# Antibody side chains at the surface of an ABM domain

The target was an ABM domain-containing protein from Verrucomicrobiales, and the binder was an antibody Fv.

Target sequence: MVFVNLQLRIKKGLESEFIEELNVLLKETRAYEGCHAVYFIQNQDDPSNLEFCSKWDSRQHYENYLQWRIDSGILEDVSNRYGDGDPVWRYFDLVSEF

Starting heavy and light chains: VH: EVQLVQSGAEVKKPGESLRISCKGSGYDFTGNLQEWVRQMPGKGLEWMGDIFPRIGRKTYSPSFQGHVTISADKSISTAYLQWSSLKASDTAMYYCARRVSIGGQIFYYWGQGTLVTVSS VL: DIVMTQTPLSLPVTPGEPASISCKSSQSLYNWYTHSDSLTWYLQKPGQSPQLLIYWASNRASGVPDRFSGSGSGTDFTLKISRVEAEDVGVYYCQNRVGIVKTFGQGTKLEIK

Modelled complex:
């Protein structure tokens, strides 16, 4: 079980369009093999910072999903259109759940 | 083998409607942008717009917004460019184009072009 | 929209000599995901559809001879042909792939003297 955090910087003024488009894509993400949860979150103090927090069976399940997105060209297109800073991936073990 | 095959040349009069097509094969049609490019006689390339069938996004260059419609039928891997009322200034070559990523390498495929002639 | 400016617009070259084409964008074309510039180069040979030469400013497309090279970053880009051959005749276009509108440069017509 892994938690994956992906941190993004989005071009100012394009945040709402990005959210609308990604809401379509994230339905596919939630349905992908090994995915248990997806949270799409926006920094309250910095609206250009948007992130995904997702829970997967394993890091390999997430990496298979990510490779599928890379192979499709969706990530390059979306990053060209909306991106304004390095994406940052972080991977966490689930230590406890209350 | 990736191919983009466009519909044949068209001769039309001003005010008539027209839909031209671009059928793709050899790749996942829904997974990338399907783009349209105009080339007026003796002129350079002009990007008209695209459709990303997986997410349903359509984007138009401002010069073409409201004048053309871009659409796709995913069930037959076909993109369309449509005019409800042609003008003589629509006389041009129209290309469809497609970015495909295979094994981490990028390919750009172009259709053979559709010549549209609009004259009285 | 991002304006793409090519120079020269006409480029007569003697076979076997080098050629160089400049493309400048009105805004940065840098992509943070790829860590490269989303600038493509195409060749349209007489009577043909365009074909991809270079993607991400400097990556040769599959099957493109190594005499073609792309360079530059940000807003300034260059396509070079180390030794021009007869089959290189045509119009060269750069294209921005960052903007919502994926604009082309005006084109550079390469001709043999």

The target's site comprised helical surfaces at Glu21–Glu28 and Ile70–Arg81, the Gly83–Pro87 loop, and nearby strand residues including Leu8 and Trp89. Nothing was measured experimentally; all structures and binding effects were computational predictions. Numbering ran sequentially along each chain, without an antibody numbering scheme. Each variant was made from and compared with the baseline, the best design up to that point.

## CDR-H1 and the light-chain loops

Replacing heavy glycine 31 with leucine left predicted affinity at parity. The glycine had only grazed target Ser72, Gly73 and Ile74, whereas the leucine rested on Ser72. Light Tyr33 gained contact with target Leu8 and Pro87, but light His35 lost its hydrogen bond to target Asp86, so the changes may have cancelled. Glycine was kept.

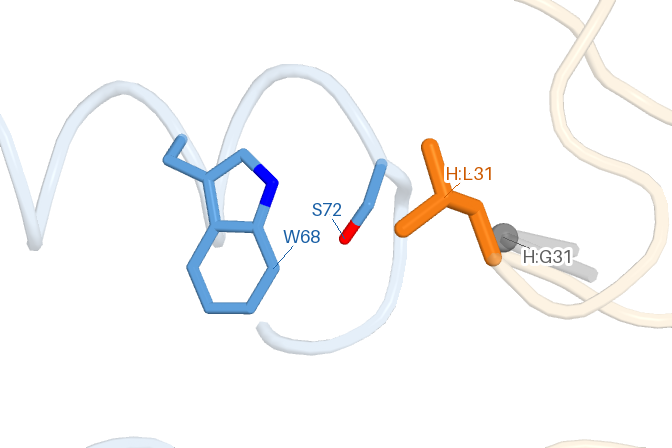
Heavy glycine 31 to leucine near target Trp68 and Ser72, with the old side chain gray, the new one orange and target residues blue. These views use one predicted model apiece and draw its polar contacts as dashes; the text counts only contacts that most of the models share.

The next variant changed light valine 98 to isoleucine and was computed to be neutral for binding. Valine had lain at the fringe of target Lys11, Asn80 and Arg81. Isoleucine reached Asn80, but a hydrocarbon against a polar amide apparently added little, and it was not adopted.

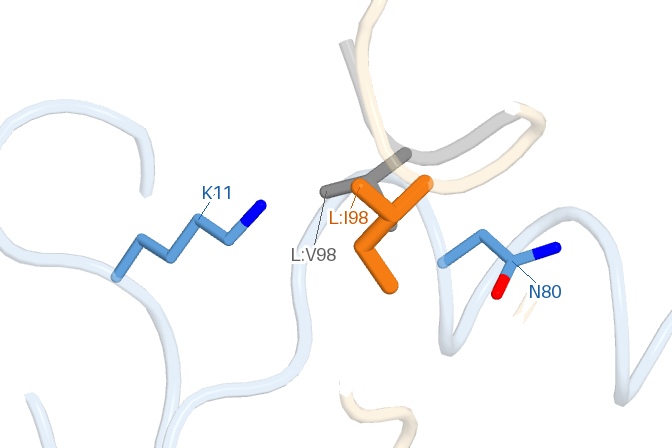
Light valine 98 to isoleucine, with target Lys11 and Asn80.

With light tyrosine 33 changed to phenylalanine, modelled affinity probably stayed level with the baseline. The ring still lay against target Leu75, Ser79 and Trp89 and also met Ile70, while light Asn31 and Thr34 picked up contacts with target Glu76. The hydroxyl therefore seemed dispensable, although tyrosine was retained.

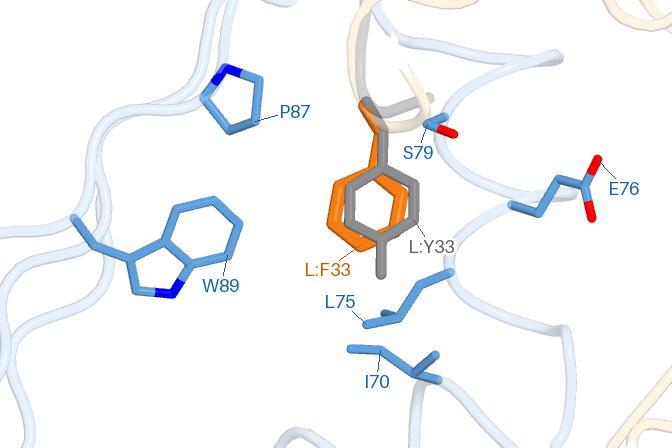
Light tyrosine 33 to phenylalanine, with target Ile70, Leu75, Glu76, Ser79, Pro87 and Trp89.

As far as binding the target went, light isoleucine 100 to glutamine was predicted to be neutral. Glutamine preserved the packing against target Arg81 and added a hydrogen bond to it, while heavy Arg57 stopped packing against target Glu21. The new bond may simply have replaced one to water. The baseline was unchanged.

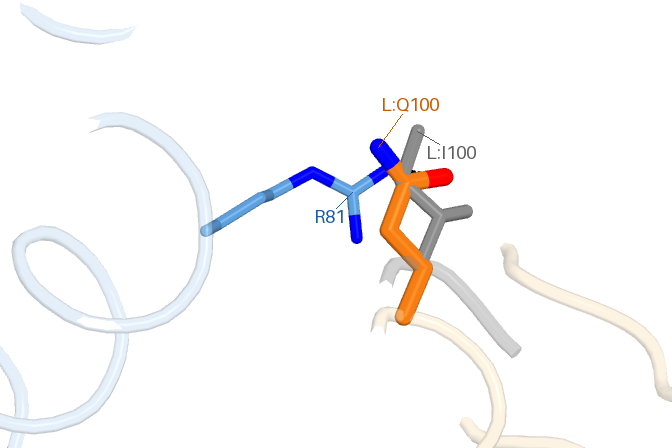
Light isoleucine 100 to glutamine, with target Arg81.

The variant light valine 98 to glycine gave a predicted gain in affinity. Like valine, glycine made little direct contact, only brushing target Asn80. Across the interface, however, heavy Arg99 acquired a hydrogen bond to the target Asp71 backbone and settled against Ser72 and Gly73. Light Trp32, Tyr33 and His35 gave up contacts with target Asp84, Trp89 and Asp86, respectively. Since a larger side chain had not helped, removing this one plausibly let the antibody seat differently. Glycine entered the baseline.

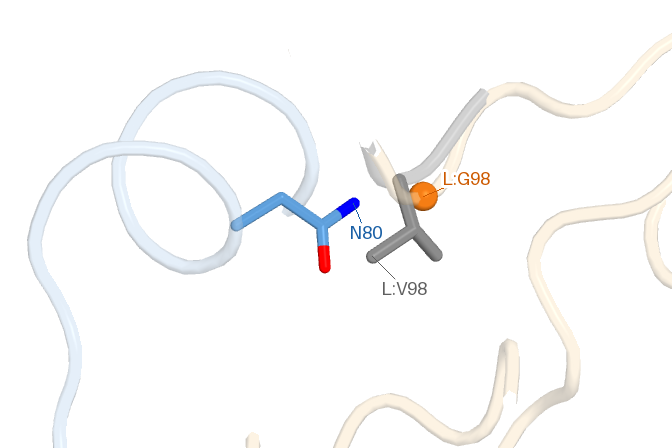
Light valine 98 to glycine near target Asn80, with the old binder superposed on the new pose.

## CDR-H2 and CDR-H3 against the helices

Heavy arginine 54 to leucine was computed to stabilize binding. Arginine had lain against target Glu28 and formed a salt bridge with it. Leucine gave up the bridge but packed against both Glu28 and Val24. Exposed salt bridges often contribute little, and covering the hydrophobic valine was probably worth more. This replacement was carried forward.

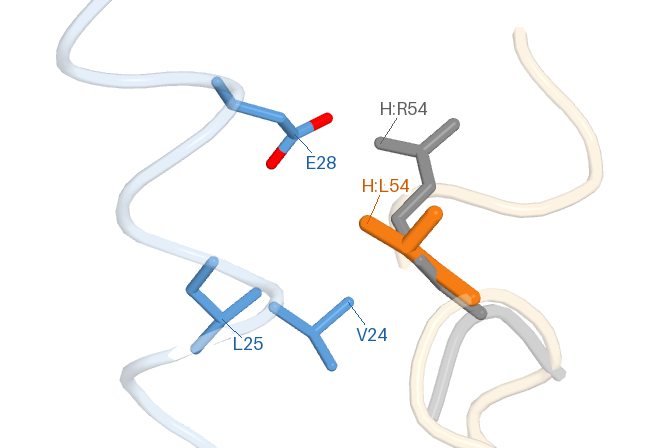
Heavy arginine 54 to leucine, with target Val24, Leu25 and Glu28.

For heavy arginine 99 to histidine, predicted affinity probably sank below the baseline. Arginine had hydrogen-bonded to the backbone of target Ile70, Asp71 and Ser72 and formed a salt bridge with Glu76. The shorter, mostly uncharged histidine kept only the Ser72 bond and the packing on Ser72 and Gly73. Heavy Asn32 also lost its bond to target Ser72, and heavy Ile106 its contact with target Asp71. Arginine stayed.

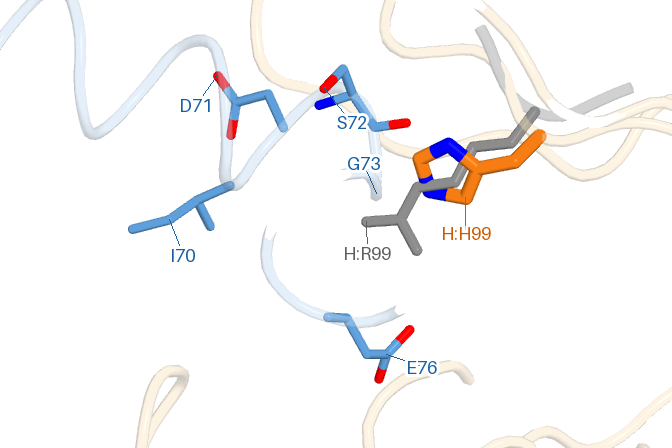
Heavy arginine 99 to histidine, with target Ile70, Asp71, Ser72, Gly73 and Glu76.

In terms of modelled binding, heavy leucine 54 to valine was detrimental. Valine, shorter by a carbon, scarcely reached target Val24, Leu25 or Glu28. Relief of an unfavorable approach between heavy Asp28 and target Glu28 did not compensate. The position seemed to need reach as well as hydrophobicity, and leucine remained.

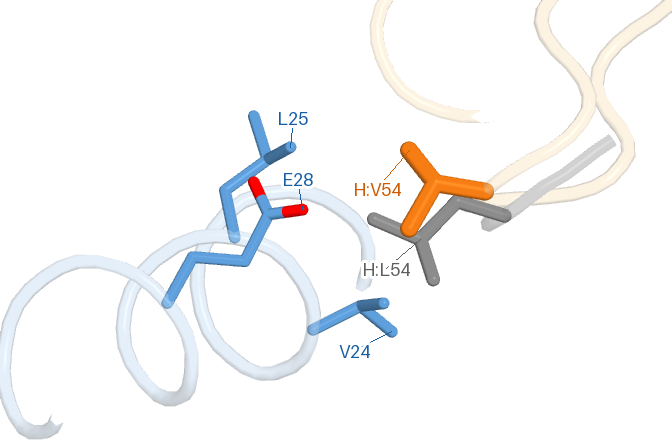
Heavy leucine 54 to valine, with target Val24, Leu25 and Glu28.

## CDR-L1 and the heavy-chain arginines

Changing light tryptophan 32 to serine raised predicted affinity. The bulky indole had rested against target Asp86, whereas the serine hydroxyl formed a hydrogen bond with it. A polar partner probably suited this acidic loop residue better than a large aromatic surface did. Serine became part of the baseline.

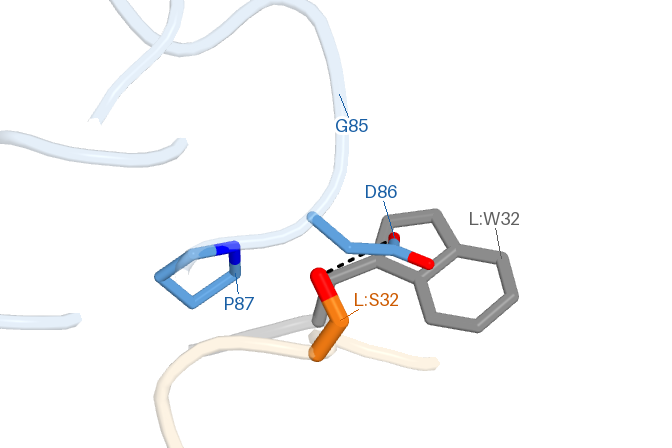
Light tryptophan 32 to serine, with target Gly85, Asp86 and Pro87.

A variant changing light tyrosine 33 to leucine was computed to destabilize binding. In this baseline, tyrosine touched target Leu8, Leu75, Ser79 and Pro87. Leucine exchanged Leu8 for Trp89, and neighboring light Thr34 lost contact with target Leu75. Given the earlier tolerance of phenylalanine, a flat ring appeared to fill this largely hydrophobic patch better. Tyrosine was kept.

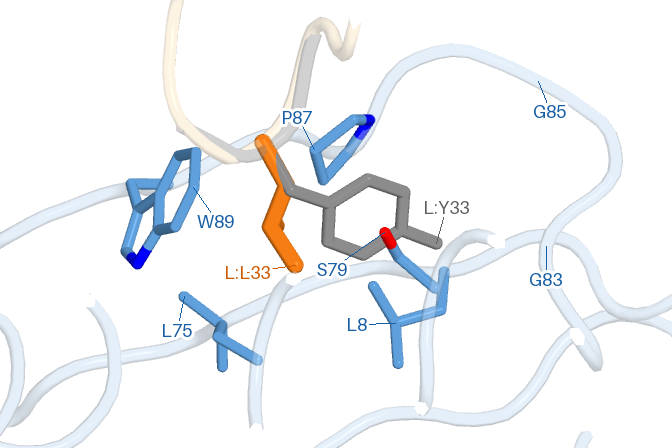
Light tyrosine 33 to leucine, with target Leu8, Leu75, Ser79, Gly83, Gly85, Pro87 and Trp89.

With heavy arginine 57 changed to tyrosine, predicted affinity probably fell far below the baseline. Arginine had formed salt bridges with target Glu21 and Asp77, despite lying close to the like-charged Arg81. The variant adopted a different pose, with tyrosine against target Gln67, Ile70 and Asp71 and hydrogen-bonded to Asp71. The charge pairing may have anchored the original orientation, and arginine was retained.

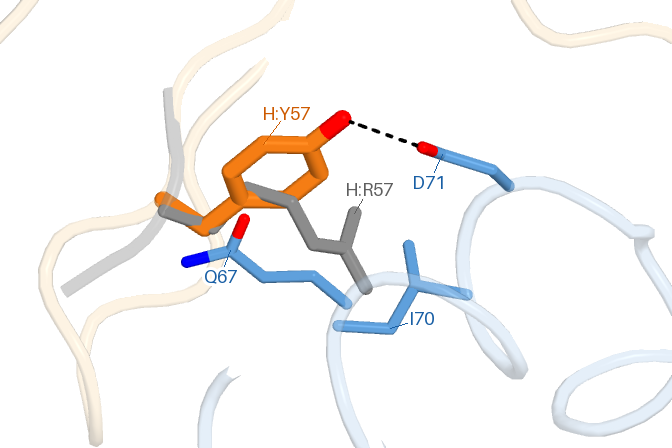
Heavy arginine 57 to tyrosine near target Gln67, Ile70 and Asp71, with the old binder superposed on the new pose.

For binding to the target, light asparagine 31 to arginine was predicted to be detrimental. Asparagine had hydrogen-bonded to both target Ser79 and Asn80, but arginine bonded only to Asn80. Heavy Asp50 also came near the like-charged target Asp77, and light Thr34 parted from target Leu75. The compact amide seemed the better geometric match and stayed.

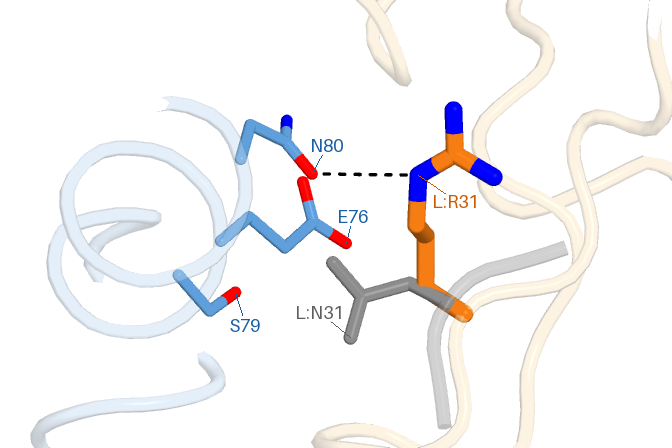
Light asparagine 31 to arginine, with target Glu76, Ser79 and Asn80.

The variant light serine 32 to arginine showed parity in predicted affinity. A salt bridge to target Asp86 replaced the hydrogen bond, with added packing on Gly85 and Asp86, while light Thr34 lost contact with target Glu76. A long side chain was thus tolerated when it offered Asp86 a polar partner, but serine remained in the baseline.

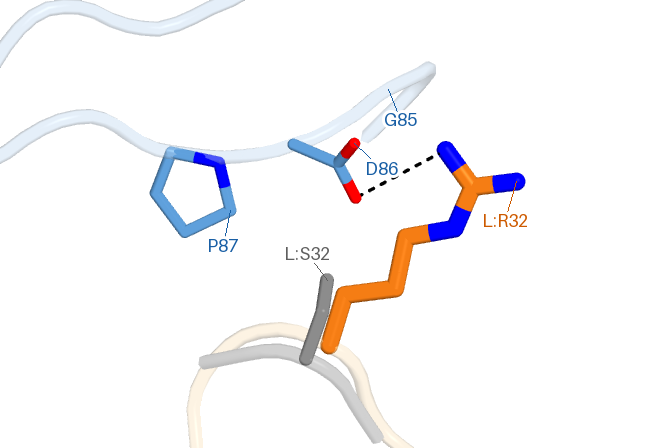
Light serine 32 to arginine, with target Gly85, Asp86 and Pro87.

Light asparagine 31 to leucine was computed to be strongly destabilizing for binding. Although similar in size, leucine could not hydrogen-bond to target Ser79 or Asn80 and merely lay against Glu76 and Asn80. Light Thr34 also lost its contact with target Glu76. The penalty exceeded that for arginine, which had kept the Asn80 bond, suggesting that these bonds mattered. Leucine was discarded.

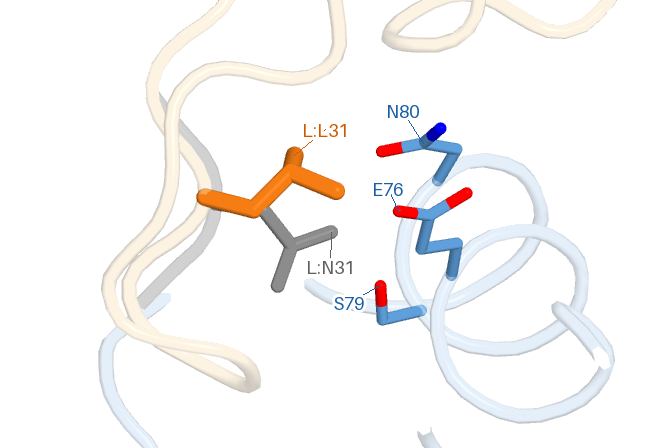
Light asparagine 31 to leucine, with target Glu76, Ser79 and Asn80.

The modelled affinity of the light serine 32 to asparagine variant probably matched the baseline. Asparagine maintained the hydrogen bond to target Asp86 and added one to the Gly85 backbone. As with arginine, further contact brought no evident benefit once Asp86 had a partner, and serine was kept.

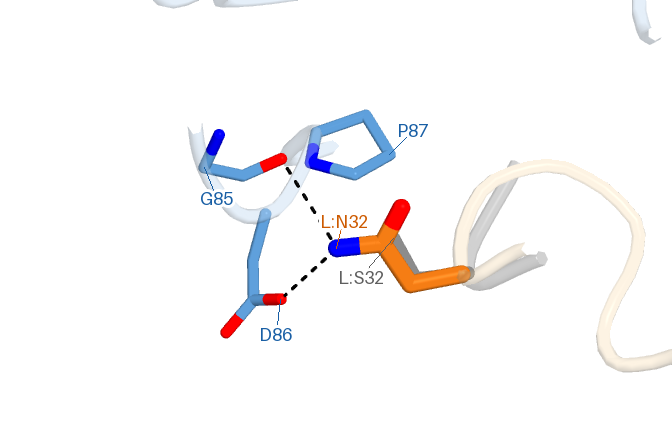
Light serine 32 to asparagine, with target Gly85, Asp86 and Pro87.

As far as predicted binding went, light tyrosine 33 to arginine was highly detrimental. The pose changed, and arginine left the patch around target Leu8, Leu75 and Pro87. It instead lay against target Leu25 and Ile74, paired with Glu28 and approached the like-charged Arg69. The original patch probably could not accommodate a charge. The baseline stood.

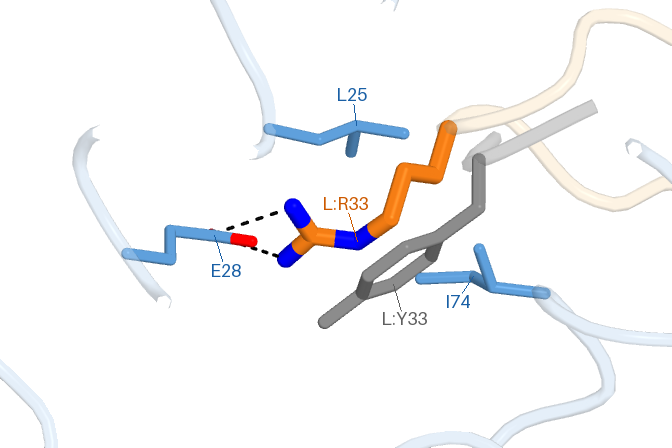
Light tyrosine 33 to arginine near target Leu25, Glu28 and Ile74, with the old binder superposed on the new pose.

Replacing light tyrosine 33 with isoleucine gave a predicted loss of affinity. Like leucine, it kept target Leu75, Ser79 and Pro87, traded Leu8 for Trp89 and cost light Thr34 its contact with target Leu75. New packing of heavy Ile55 on target Val24 did not offset this. Hydrophobicity without a ring again seemed insufficient, and tyrosine stayed.

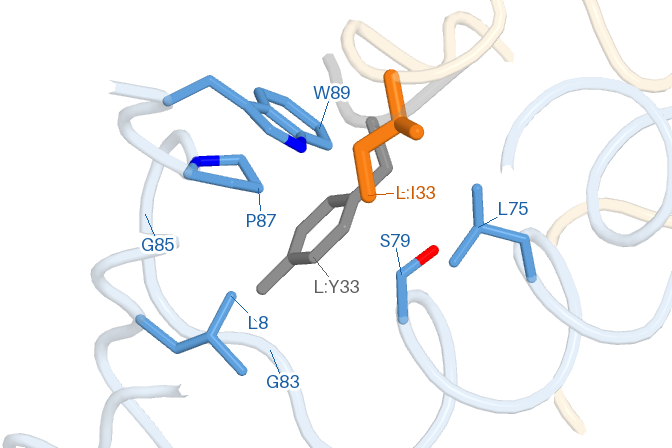
Light tyrosine 33 to isoleucine, with target Leu8, Leu75, Ser79, Gly83, Gly85, Pro87 and Trp89.

The variant heavy arginine 99 to leucine was computed to weaken binding. Leucine touched only target Ser72, forfeiting the backbone bonds to Ile70 and Asp71, the packing on Gly73 and the Glu76 salt bridge. Heavy Ile55 gained target Val24, while light Thr34 lost target Ile70. Together with the histidine result, this suggested a need for a long, positively charged donor, and arginine was retained.

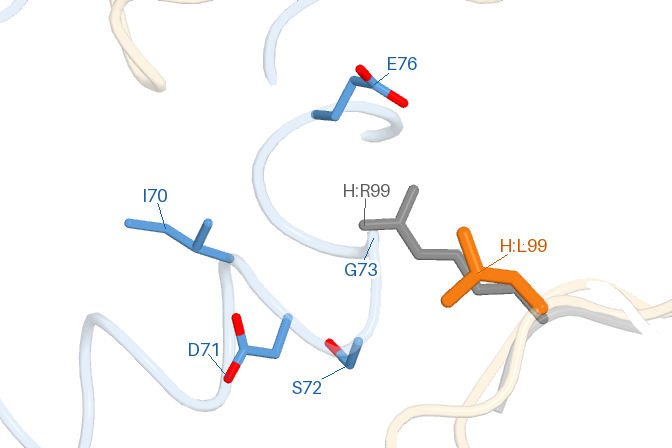
Heavy arginine 99 to leucine, with target Ile70, Asp71, Ser72, Gly73 and Glu76.

## The complete interface

The best design combined light valine 98 to glycine, heavy arginine 54 to leucine and light tryptophan 32 to serine. It was predicted to bind far better than the starting antibody, with a confidently modelled interface.

Final heavy and light chains: VH: EVQLVQSGAEVKKPGESLRISCKGSGYDFTGNLQEWVRQMPGKGLEWMGDIFPLIGRKTYSPSFQGHVTISADKSISTAYLQWSSLKASDTAMYYCARRVSIGGQIFYYWGQGTLVTVSS VL: DIVMTQTPLSLPVTPGEPASISCKSSQSLYNSYTHSDSLTWYLQKPGQSPQLLIYWASNRASGVPDRFSGSGSGTDFTLKISRVEAEDVGVYYCQNRGGIVKTFGQGTKLEIK

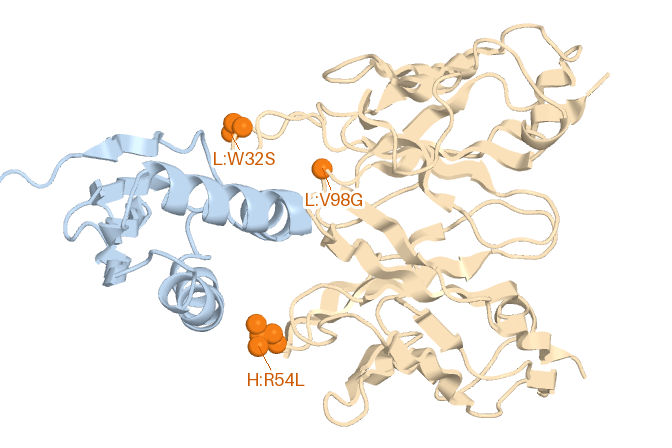
The whole final complex, with the target pale blue, the binder pale orange and side chains differing from the start as orange spheres.

The predictions favored arginine at heavy 57, between target Glu21 and Asp77, and at heavy 99, serving target Glu76 and the backbone around Asp71. They also favored a compact amide at light 31 for target Ser79 and Asn80, and an aromatic ring at light 33 beside target Leu75. Heavy 54 did best with leucine reaching target Val24, light 32 with a polar partner for target Asp86, and light 98 with no side chain.

The replacements most disfavored were leucine at light 31, arginine at light 33 and tyrosine at heavy 57. Shorter residues at heavy 99, valine at heavy 54, arginine at light 31 and aliphatic residues at light 33 carried smaller predicted costs. Extra contacts at heavy 31 or light 100 offered no computed advantage.